Researcher: The starting design is a 76-residue minibinder: MDKDFIRYSKKVIRFAKRMGVSKVKIVEFIKEEDGGVLIAEFIYPDGKKSEMVLNSDYMLFDRVTGKFIEYFEDEE

Its target is a deazaflavin-dependent oxidoreductase of the nitroreductase family, from Micrococcales: MWNVCRSEIASIGVNNDVTTALHRSQLIDLTTTGRRSGLPRRIEIFLHDEDGVLFITGMPRRDRTRDWIHNITADPHVIVHLKQGIHADVPATARVITDPHEARPLIEAAARRWRRDDVDEMIAHSPLIVLTPATPPAA

Here is the predicted structure of the unmutated complex.
Amino acid sequence: MWNVCRSEIASIGVNNDVTTALHRSQLIDLTTTGRRSGLPRRIEIFLHDEDGVLFITGMPRRDRTRDWIHNITADPHVIVHLKQGIHADVPATARVITDPHEARPLIEAAARRWRRDDVDEMIAHSPLIVLTPATPPAA
Amino acid sequence: MDKDFIRYSKKVIRFAKRMGVSKVKIVEFIKEEDGGVLIAEFIYPDGKKSEMVLNSDYMLFDRVTGKFIEYFEDEE
């Protein structure tokens, strides 16, 4: 039983570090629920942080089917898997962004990172979701 | 052999050659409905290794550091 207690104490110390670690642009895994299968689907994707807004986007590829967008549209509950330094699983809710005014500042940030200048094309054709992390329970 | 696997592998291998990588090991290809995710290991002439991921949007990242490396265009 003492091993379980030590694990719980370590978890308490990680929660504050996890919140800080979440707010960095970094490579993550994202788990979505398959819209047809109902099974978890885990993918590797880049998480952006722009002024505290967590978001995921991609290239403006025409005729591109993106399973993770369809899965999120059907079920917005996801798990963010941090793996750059701290390893943690953070439940979150995803919101698909379709309003160009809301999209522009986020897409501009991604375009700067990826050295692109086709922002209007990205607004029109790139996927964009904003993530709201779930509040972890008190330790 | 999967068309996407071949296409992704060719992009990574051509890039690796330009960057002076001595060997590319394809570790995994995770197929999606259109495209997929390719995980590869770059082995440099001095024996150092880097793990890379090419995502379904043709974006290449260093998998350990998360650094964005390059993106590839669709073929014309």
């Amino acid at each position: 039983m003492w091993n379980v207690c030590r694990s719980e104490i370590a978890s308490i110390g990680v929660n504050n570090d996890v919140t800080t670690a979440l707010h960095r642009s970094q490579l993550i895994d994202l788990t979505t629920t398959g819209r047809r299968s109902g099974l978890p689907r885990r993918i590797e994707i880049f998480l952006h942080d722009e002024d505290g807004v967590l978001f995921i986007t991609g290239m403006p590829r025409r005729d591109r089917t993106r399973d993770w967008i369809h899965n999120i549209t059907a079920d917005p509950h996801v798990i963010v898997h941090l793996k750059q330094g701290i390893h943690a699983d953070v439940p979150a809710t995803a919101r698909v962004i379709t309003d160009p005014h809301e999209a522009r500042p986020l897409i501009e940030a991604a375009a700067r990172r990826w050295r692109r200048d086709d922002v209007d094309e990205m607004i029109a054709h790139s996927p964009l979701i904003v993530l709201t992390p779930a509040t972890p329970p008190a330790a | 052999m999967d068309k996407d696997f071949i296409r992704y592998s060719k992009k990574v291998i051509r890039f690796a050659k330009r960057m002076g990588v001595s060997k590319v090991k394809i570790v995994e290809f995770i197929k999606e409905e259109d495209g997929g995710v390719l995980i590869a290991e770059f082995i440099y002439p001095d024996g150092k290794k880097s793990e890379m991921v090419l995502n379904s949007d043709y974006m290449l990242f260093d998998r350990v550091t998360g650094k964005f490396i390059e993106y590839f265009e669709d073929e014309e």

How does the binder sit?

Modeller: The structures and binding changes here are all computed predictions, not measurements. Binder M59 and F61 cover target M59, W114, L27 and F46, while binder F68, I69 and Y71 run along target W114 to R116. Binder D34, D57 and R63 form salt bridges with target R64, R66 and E44, respectively.

Researcher: The first trial combines E32K, D57L and V64T, all in loops. Binder E32 grazes target I43, D57 holds target M59 and R66, and V64's backbone hydrogen-bonds to target Q84. Is the predicted effect on affinity positive, negative, or null?

Modeller: Strongly negative, so the start remains the running best. No reliable pose emerges. Leucine cannot reproduce D57's salt bridge or hydrogen bond, a plausible cost, though any of the mutations could contribute.

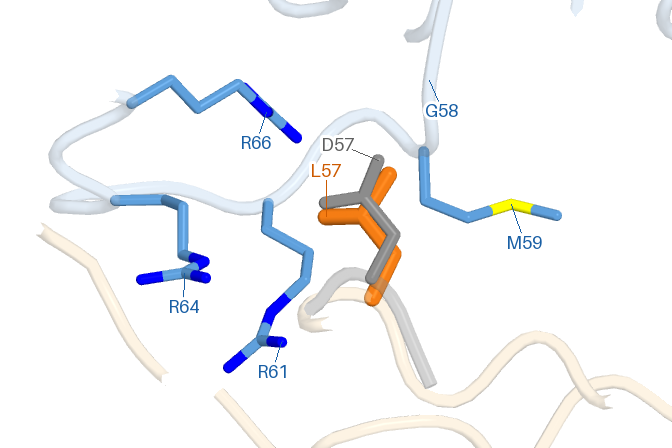
D57L overlaid on the earlier pose, with the old side chain gray, the new one orange, and target G58, M59, R61, R64 and R66 blue. Each close-up shows one of several predicted models, with close polar atoms joined by dashes; the text goes by what most predictions agree on, which may be fewer bonds.

Researcher: Binder loop residue E33 lies against target D67, acid beside acid, while V37 in strand 2 has no lasting contact. Are E33D and V37S bad news for predicted binding?

Modeller: No, good news, and both carry forward. D33 stays against target D67 and adds a backbone hydrogen bond to it; S37 remains uninvolved. The shorter acid may let the loop settle better, although its effect is not isolated.

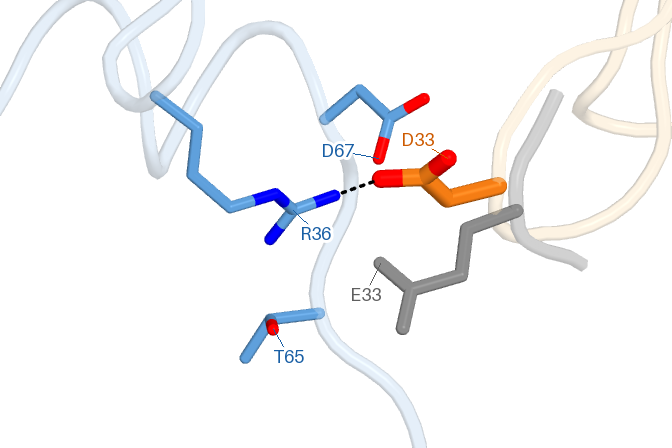
E33D with target R36, T65 and D67.

Researcher: Binder N55 in strand 3 brushes target E44 and I45, and R63 pairs with target E44 near the like-charged K83. Explain what N55G with R63H does to binding.

Modeller: The pair impairs predicted binding and is dropped. G55 has no stable contact, while H63 hydrogen-bonds to target E44 and, through its backbone, Q84. These bonds may be poor compensation for the salt bridge, and glycine may loosen the strand.

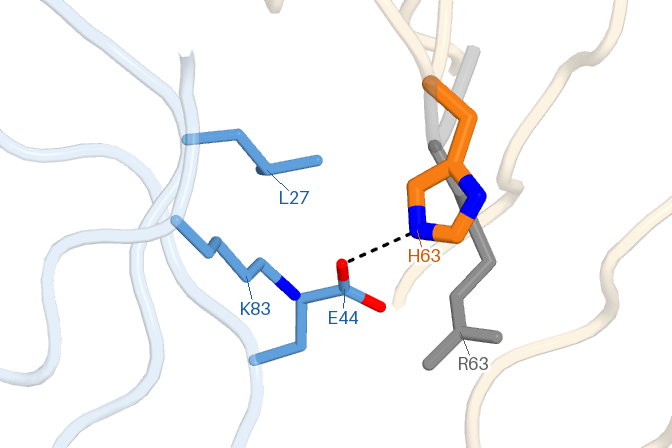
R63H with target L27, E44 and K83.

Researcher: Binder D57 hydrogen-bonds to target M59's backbone and now pairs with target R61 and R66. In a binder loop, G66's backbone bonds to target Q84. Do D57E and G66N bring stronger binding than the running best?

Modeller: No, predicted binding weakens greatly, leaving no trustworthy pose. Glutamate keeps the charge but reaches farther, so it may miss the geometry that aspartate satisfies. This trial alone cannot separate the mutations.

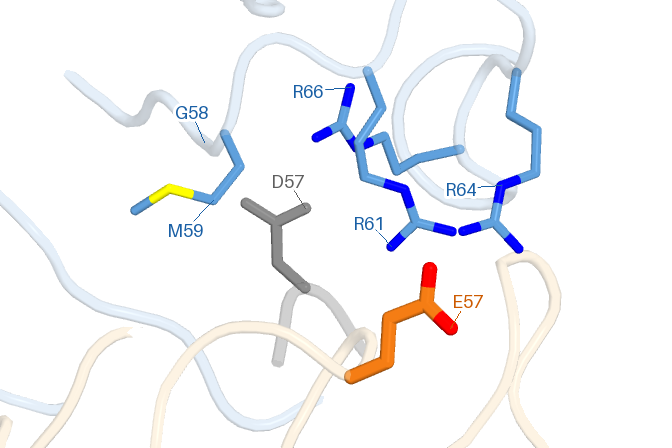
D57E overlaid on the earlier pose, with target G58, M59, R61, R64 and R66.

Researcher: Binder R63 bridges to target E44, and I69 in strand 5 makes a backbone hydrogen bond to target R115. Does the R63Y, I69L variant show enhanced affinity over the running best?

Modeller: No, its predicted affinity is diminished. Y63 only skims target E44 and Q84, and L69 loses steady contact. Neutral tyrosine cannot replace the charge pair, and leucine's different branching may shift the strand.

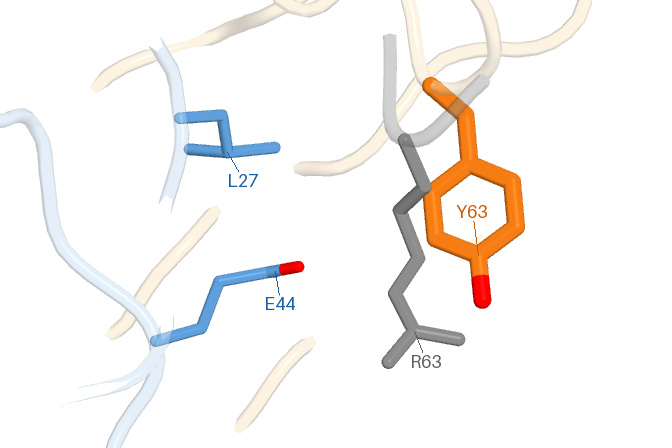
R63Y with target L27 and E44.

Researcher: Binder V53 in strand 3 rests on target E44, and Y71 in strand 5 on target M59 and R116. Would you expect V53I and Y71D to loosen the binder's hold?

Modeller: Yes, the modelled hold loosens. I53 still meets target E44, as binder R63 now does more snugly, and D71 touches target M59 and pairs with R116. However, binder G66 and I69 lose their backbone bonds to target Q84 and R115. A new salt bridge may not repay the loss of the ring's support.

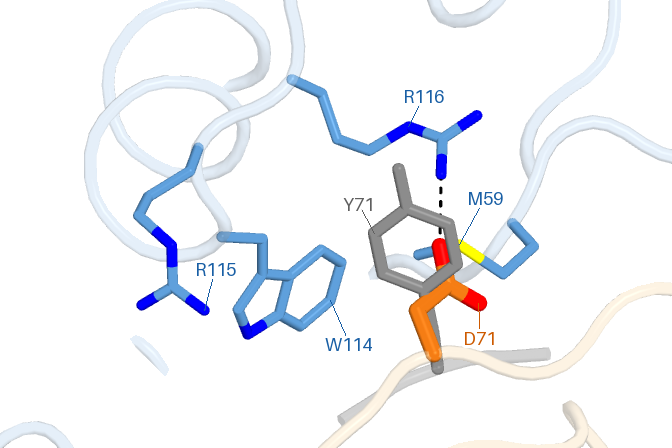
Y71D with target M59, W114, R115 and R116.

Researcher: Take G66P, E70L and Y71F. Binder G66 bonds to target Q84, E70 in strand 5 pairs with target R115, and Y71 lies against target M59 and R116. Is the effect on affinity positive, negative, or null?

Modeller: Sharply negative in the prediction, with no dependable placement. Proline restricts the backbone, leucine removes a charge and phenylalanine removes a hydroxyl; any of these could matter.

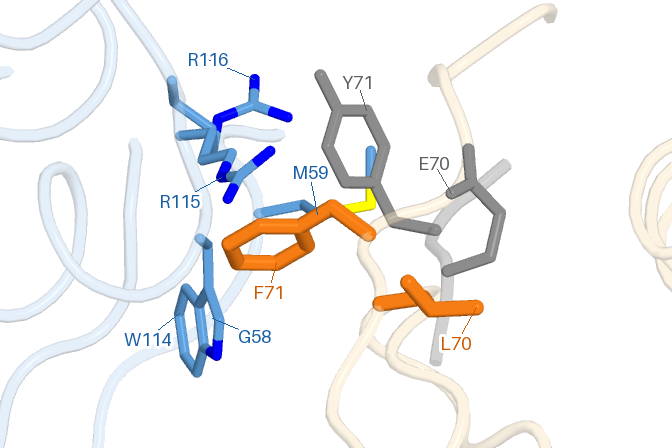
Y71F and E70L with target G58, M59, W114, R115 and R116.

Researcher: Binder D33 sits against target D67, bonding through its backbone, and R63 pairs with target E44. May I ask whether D33S with R63S is bad news for binding?

Modeller: Yes, very bad news for predicted binding. S33 merely brushes target R42 and D67. S63 makes a backbone bond to target Q84, while binder G66 loses its own. Serine is probably too small, and lacks the charge, to replace arginine.

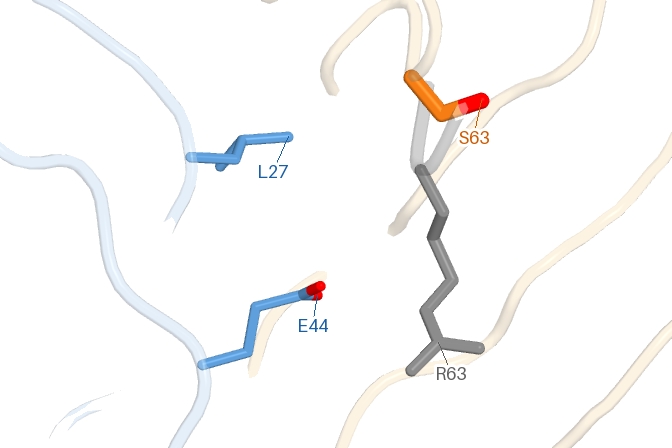
R63S with target L27 and E44.

Researcher: Binder N55 lightly touches target E44 and I45, and G66 bonds to target Q84. Do N55K and G66Y bring about stronger binding?

Modeller: No, computed binding is far weaker. The pose is too uncertain for contacts to explain why, though either larger side chain might crowd the interface.

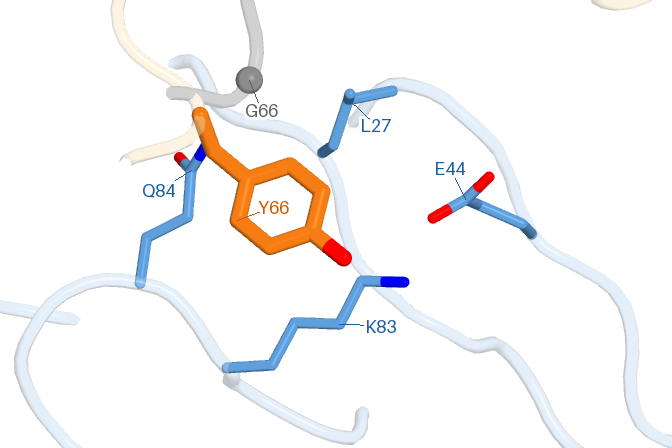
G66Y with target L27, E44, K83 and Q84.

Researcher: Binder loop residue D34 pairs with target R64, D62 in strand 4 grazes target L27, and loop residue F68 leans on target W114 and R115. Does the D34G, D62T, F68L variant show enhanced affinity?

Modeller: No, predicted affinity is greatly diminished, and the binder finds no convincing position. Giving up a salt bridge and an aromatic ring together may weaken separate parts of the interface.

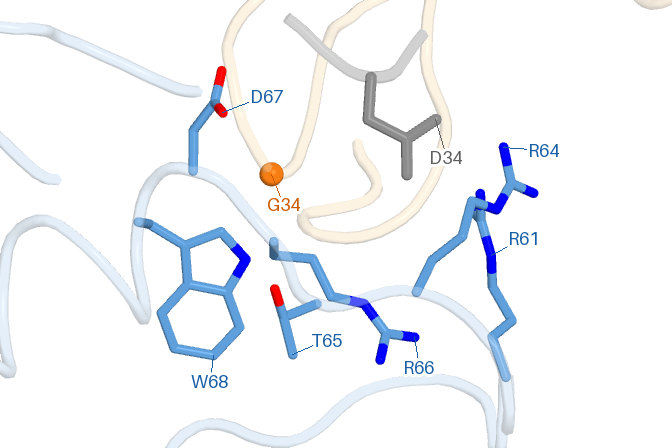
D34G overlaid on the earlier pose, with target R61, R64, T65, R66, D67 and W68.

Researcher: With binder G66 bonded to target Q84 and F68 against target W114 and R115, would you expect G66L and F68N to loosen the hold?

Modeller: Yes, the predicted hold loosens severely, with no reliable pose. Asparagine offers little of the broad face that suits tryptophan and arginine, and leucine may fit poorly beside the polar target Q84.

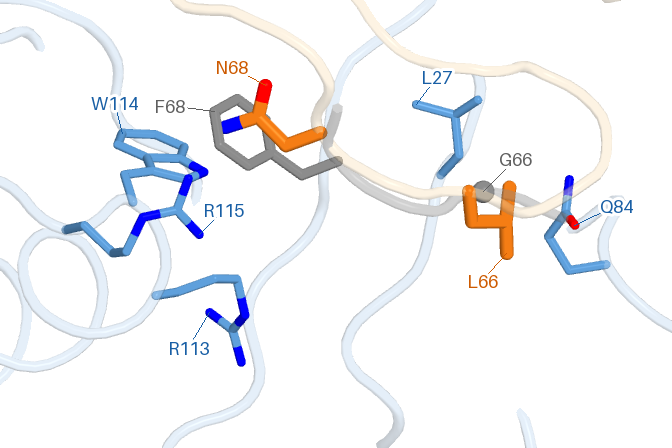
G66L and F68N with target L27, Q84, R113, W114 and R115.

Researcher: Binder D33 contacts target D67, and N55 skims target E44 and I45. Is the effect of D33S with N55Y positive, negative, or null?

Modeller: Strongly negative for predicted affinity, and there is no settled pose to interpret. Both variants containing D33S fare badly, but each has another mutation, so serine's share is unclear.

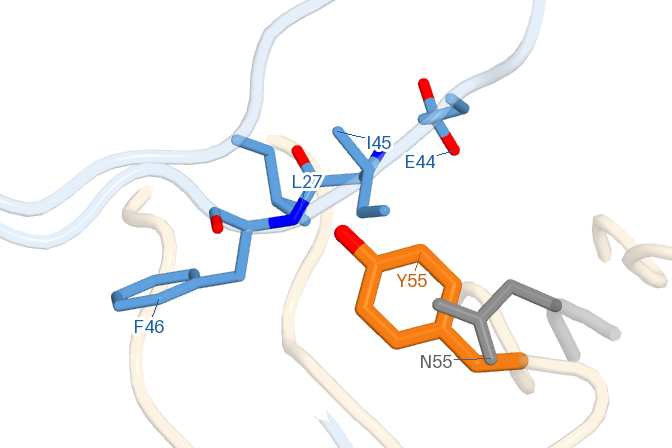
N55Y with target L27, E44, I45 and F46.

Researcher: The running best still has D33 on target D67, and F68 on target W114 and R115. Are D33Y and F68Y bad news for binding?

Modeller: No, good news in the prediction, making this the running best. Y33 rests on target T65, and Y68 keeps phenylalanine's partners. Binder D57 gains a salt bridge to target R64, while G66 loses its bond to target Q84. Removing an acid beside target D67 plausibly eases repulsion, though neither mutation is tested alone.

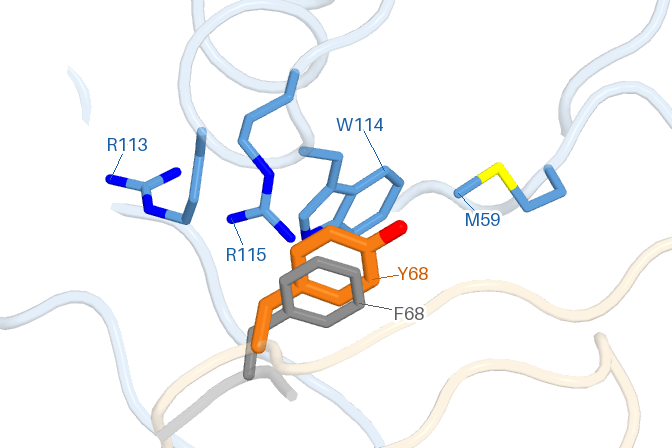
F68Y with target M59, R113, W114 and R115.

Researcher: Binder G66 now only brushes target L27, F46 and Q84, Y68 lies on target W114 and R115, and loop residue F72 has no persistent contact. Explain what G66N, Y68F and F72L do to binding.

Modeller: They enhance predicted binding, and all carry forward. N66 nestles against target Q26 and hydrogen-bonds to target Q84 and the backbone of L27. F68 keeps its packing and adds a backbone bond to target R115; L72 remains uninvolved. Binder E32, F61 and R63 gain packing against target I43, W114 and L27, respectively, although Y33 leaves target T65 and D34 loses hydrogen bonds to target R64 and T65.

Asparagine's compact amide probably suits the polar groups around it. That points toward D57E as the trouble in the earlier G66N pairing, though the surrounding sequence differs.

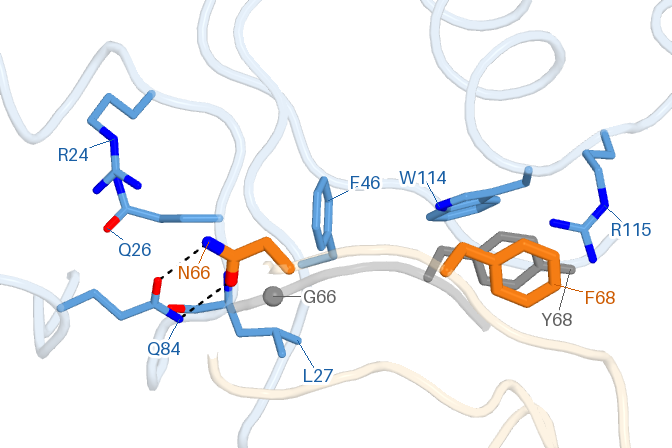
G66N and Y68F with target R24, Q26, L27, F46, Q84, W114 and R115.

Researcher: Binder Y58 in strand 4 just reaches target R61, and I69's backbone bonds to target R115. Do Y58Q and I69E bring stronger binding than the running best?

Modeller: No, modelled binding weakens drastically, without a credible pose. The old contacts do not readily explain so large a loss. Perhaps these side chains help support the binder's own strands.

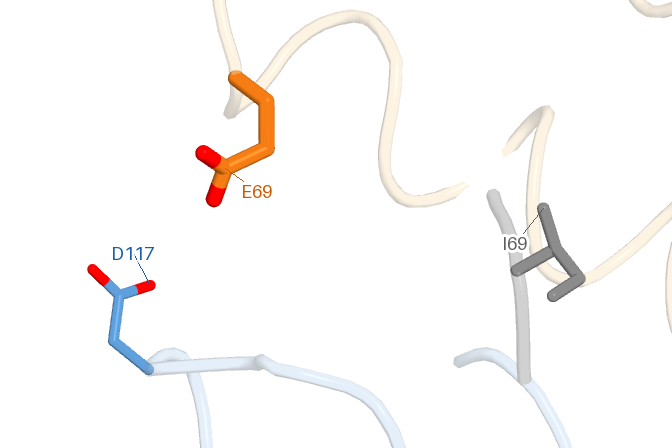
I69E overlaid on the earlier pose, with target D117.

Researcher: Binder F68 lies against target W114 and R115, and E70 pairs with that same arginine. Does the F68D, E70S variant show enhanced affinity?

Modeller: No, predicted affinity is much diminished. D68 scarcely reaches target W114, S70 has no stable partner, and the binder shifts. Binder D57, F61 and R63 lose packing against target M59, W114 and L27, respectively, and binder R7 approaches the like-charged target R61. The ring and acid together probably anchor this edge.

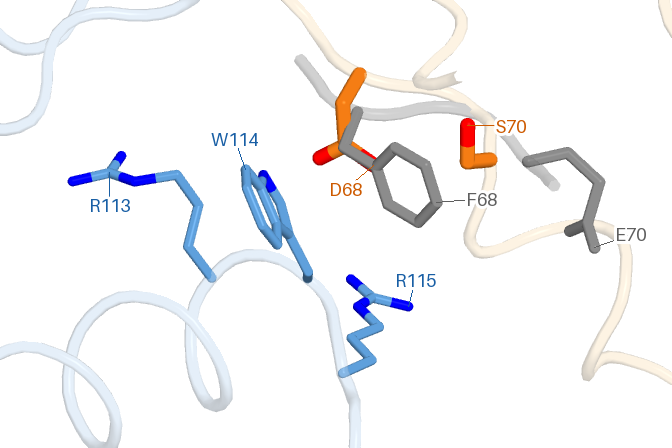
F68D and E70S with target R113, W114 and R115.

Researcher: Which design comes out best overall?

Modeller: The one carrying E33Y, V37S, G66N and F72L relative to the start. Its predicted binding is far better, and its interface is confidently modelled: MDKDFIRYSKKVIRFAKRMGVSKVKIVEFIKEYDGGSLIAEFIYPDGKKSEMVLNSDYMLFDRVTNKFIEYLEDEE

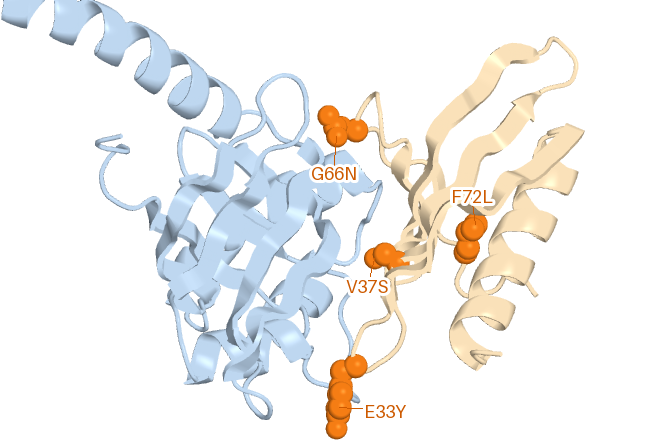
The whole final complex, with the target pale blue, the binder pale orange, and side chains that differ from the start as orange spheres.

Researcher: What does this target want from a binder?

Modeller: The predictions favor hydrophobic and aromatic side chains at binder M59, F61, F68 and Y71, covering target L27, F46, M59 and W114 to R116; tyrosine also serves at binder position 68. Around them, they favor complementary charges: binder D34 and D57 facing target R64 and R66, E70 facing target R115, and R63 facing target E44. Binder position 66 appears to suit a small hydrogen-bonding amide, and position 33 a neutral ring, which ends up against target D67. Binder I69 is worth retaining, with its backbone bond to target R115.

Since mutations come in groups, individual preferences remain inferences. The predictions disfavor variants that replace binder D57, R63 or N55, remove the rings at 68 or 71, give up the acid at 34 or 70, or put proline, leucine or tyrosine at 66.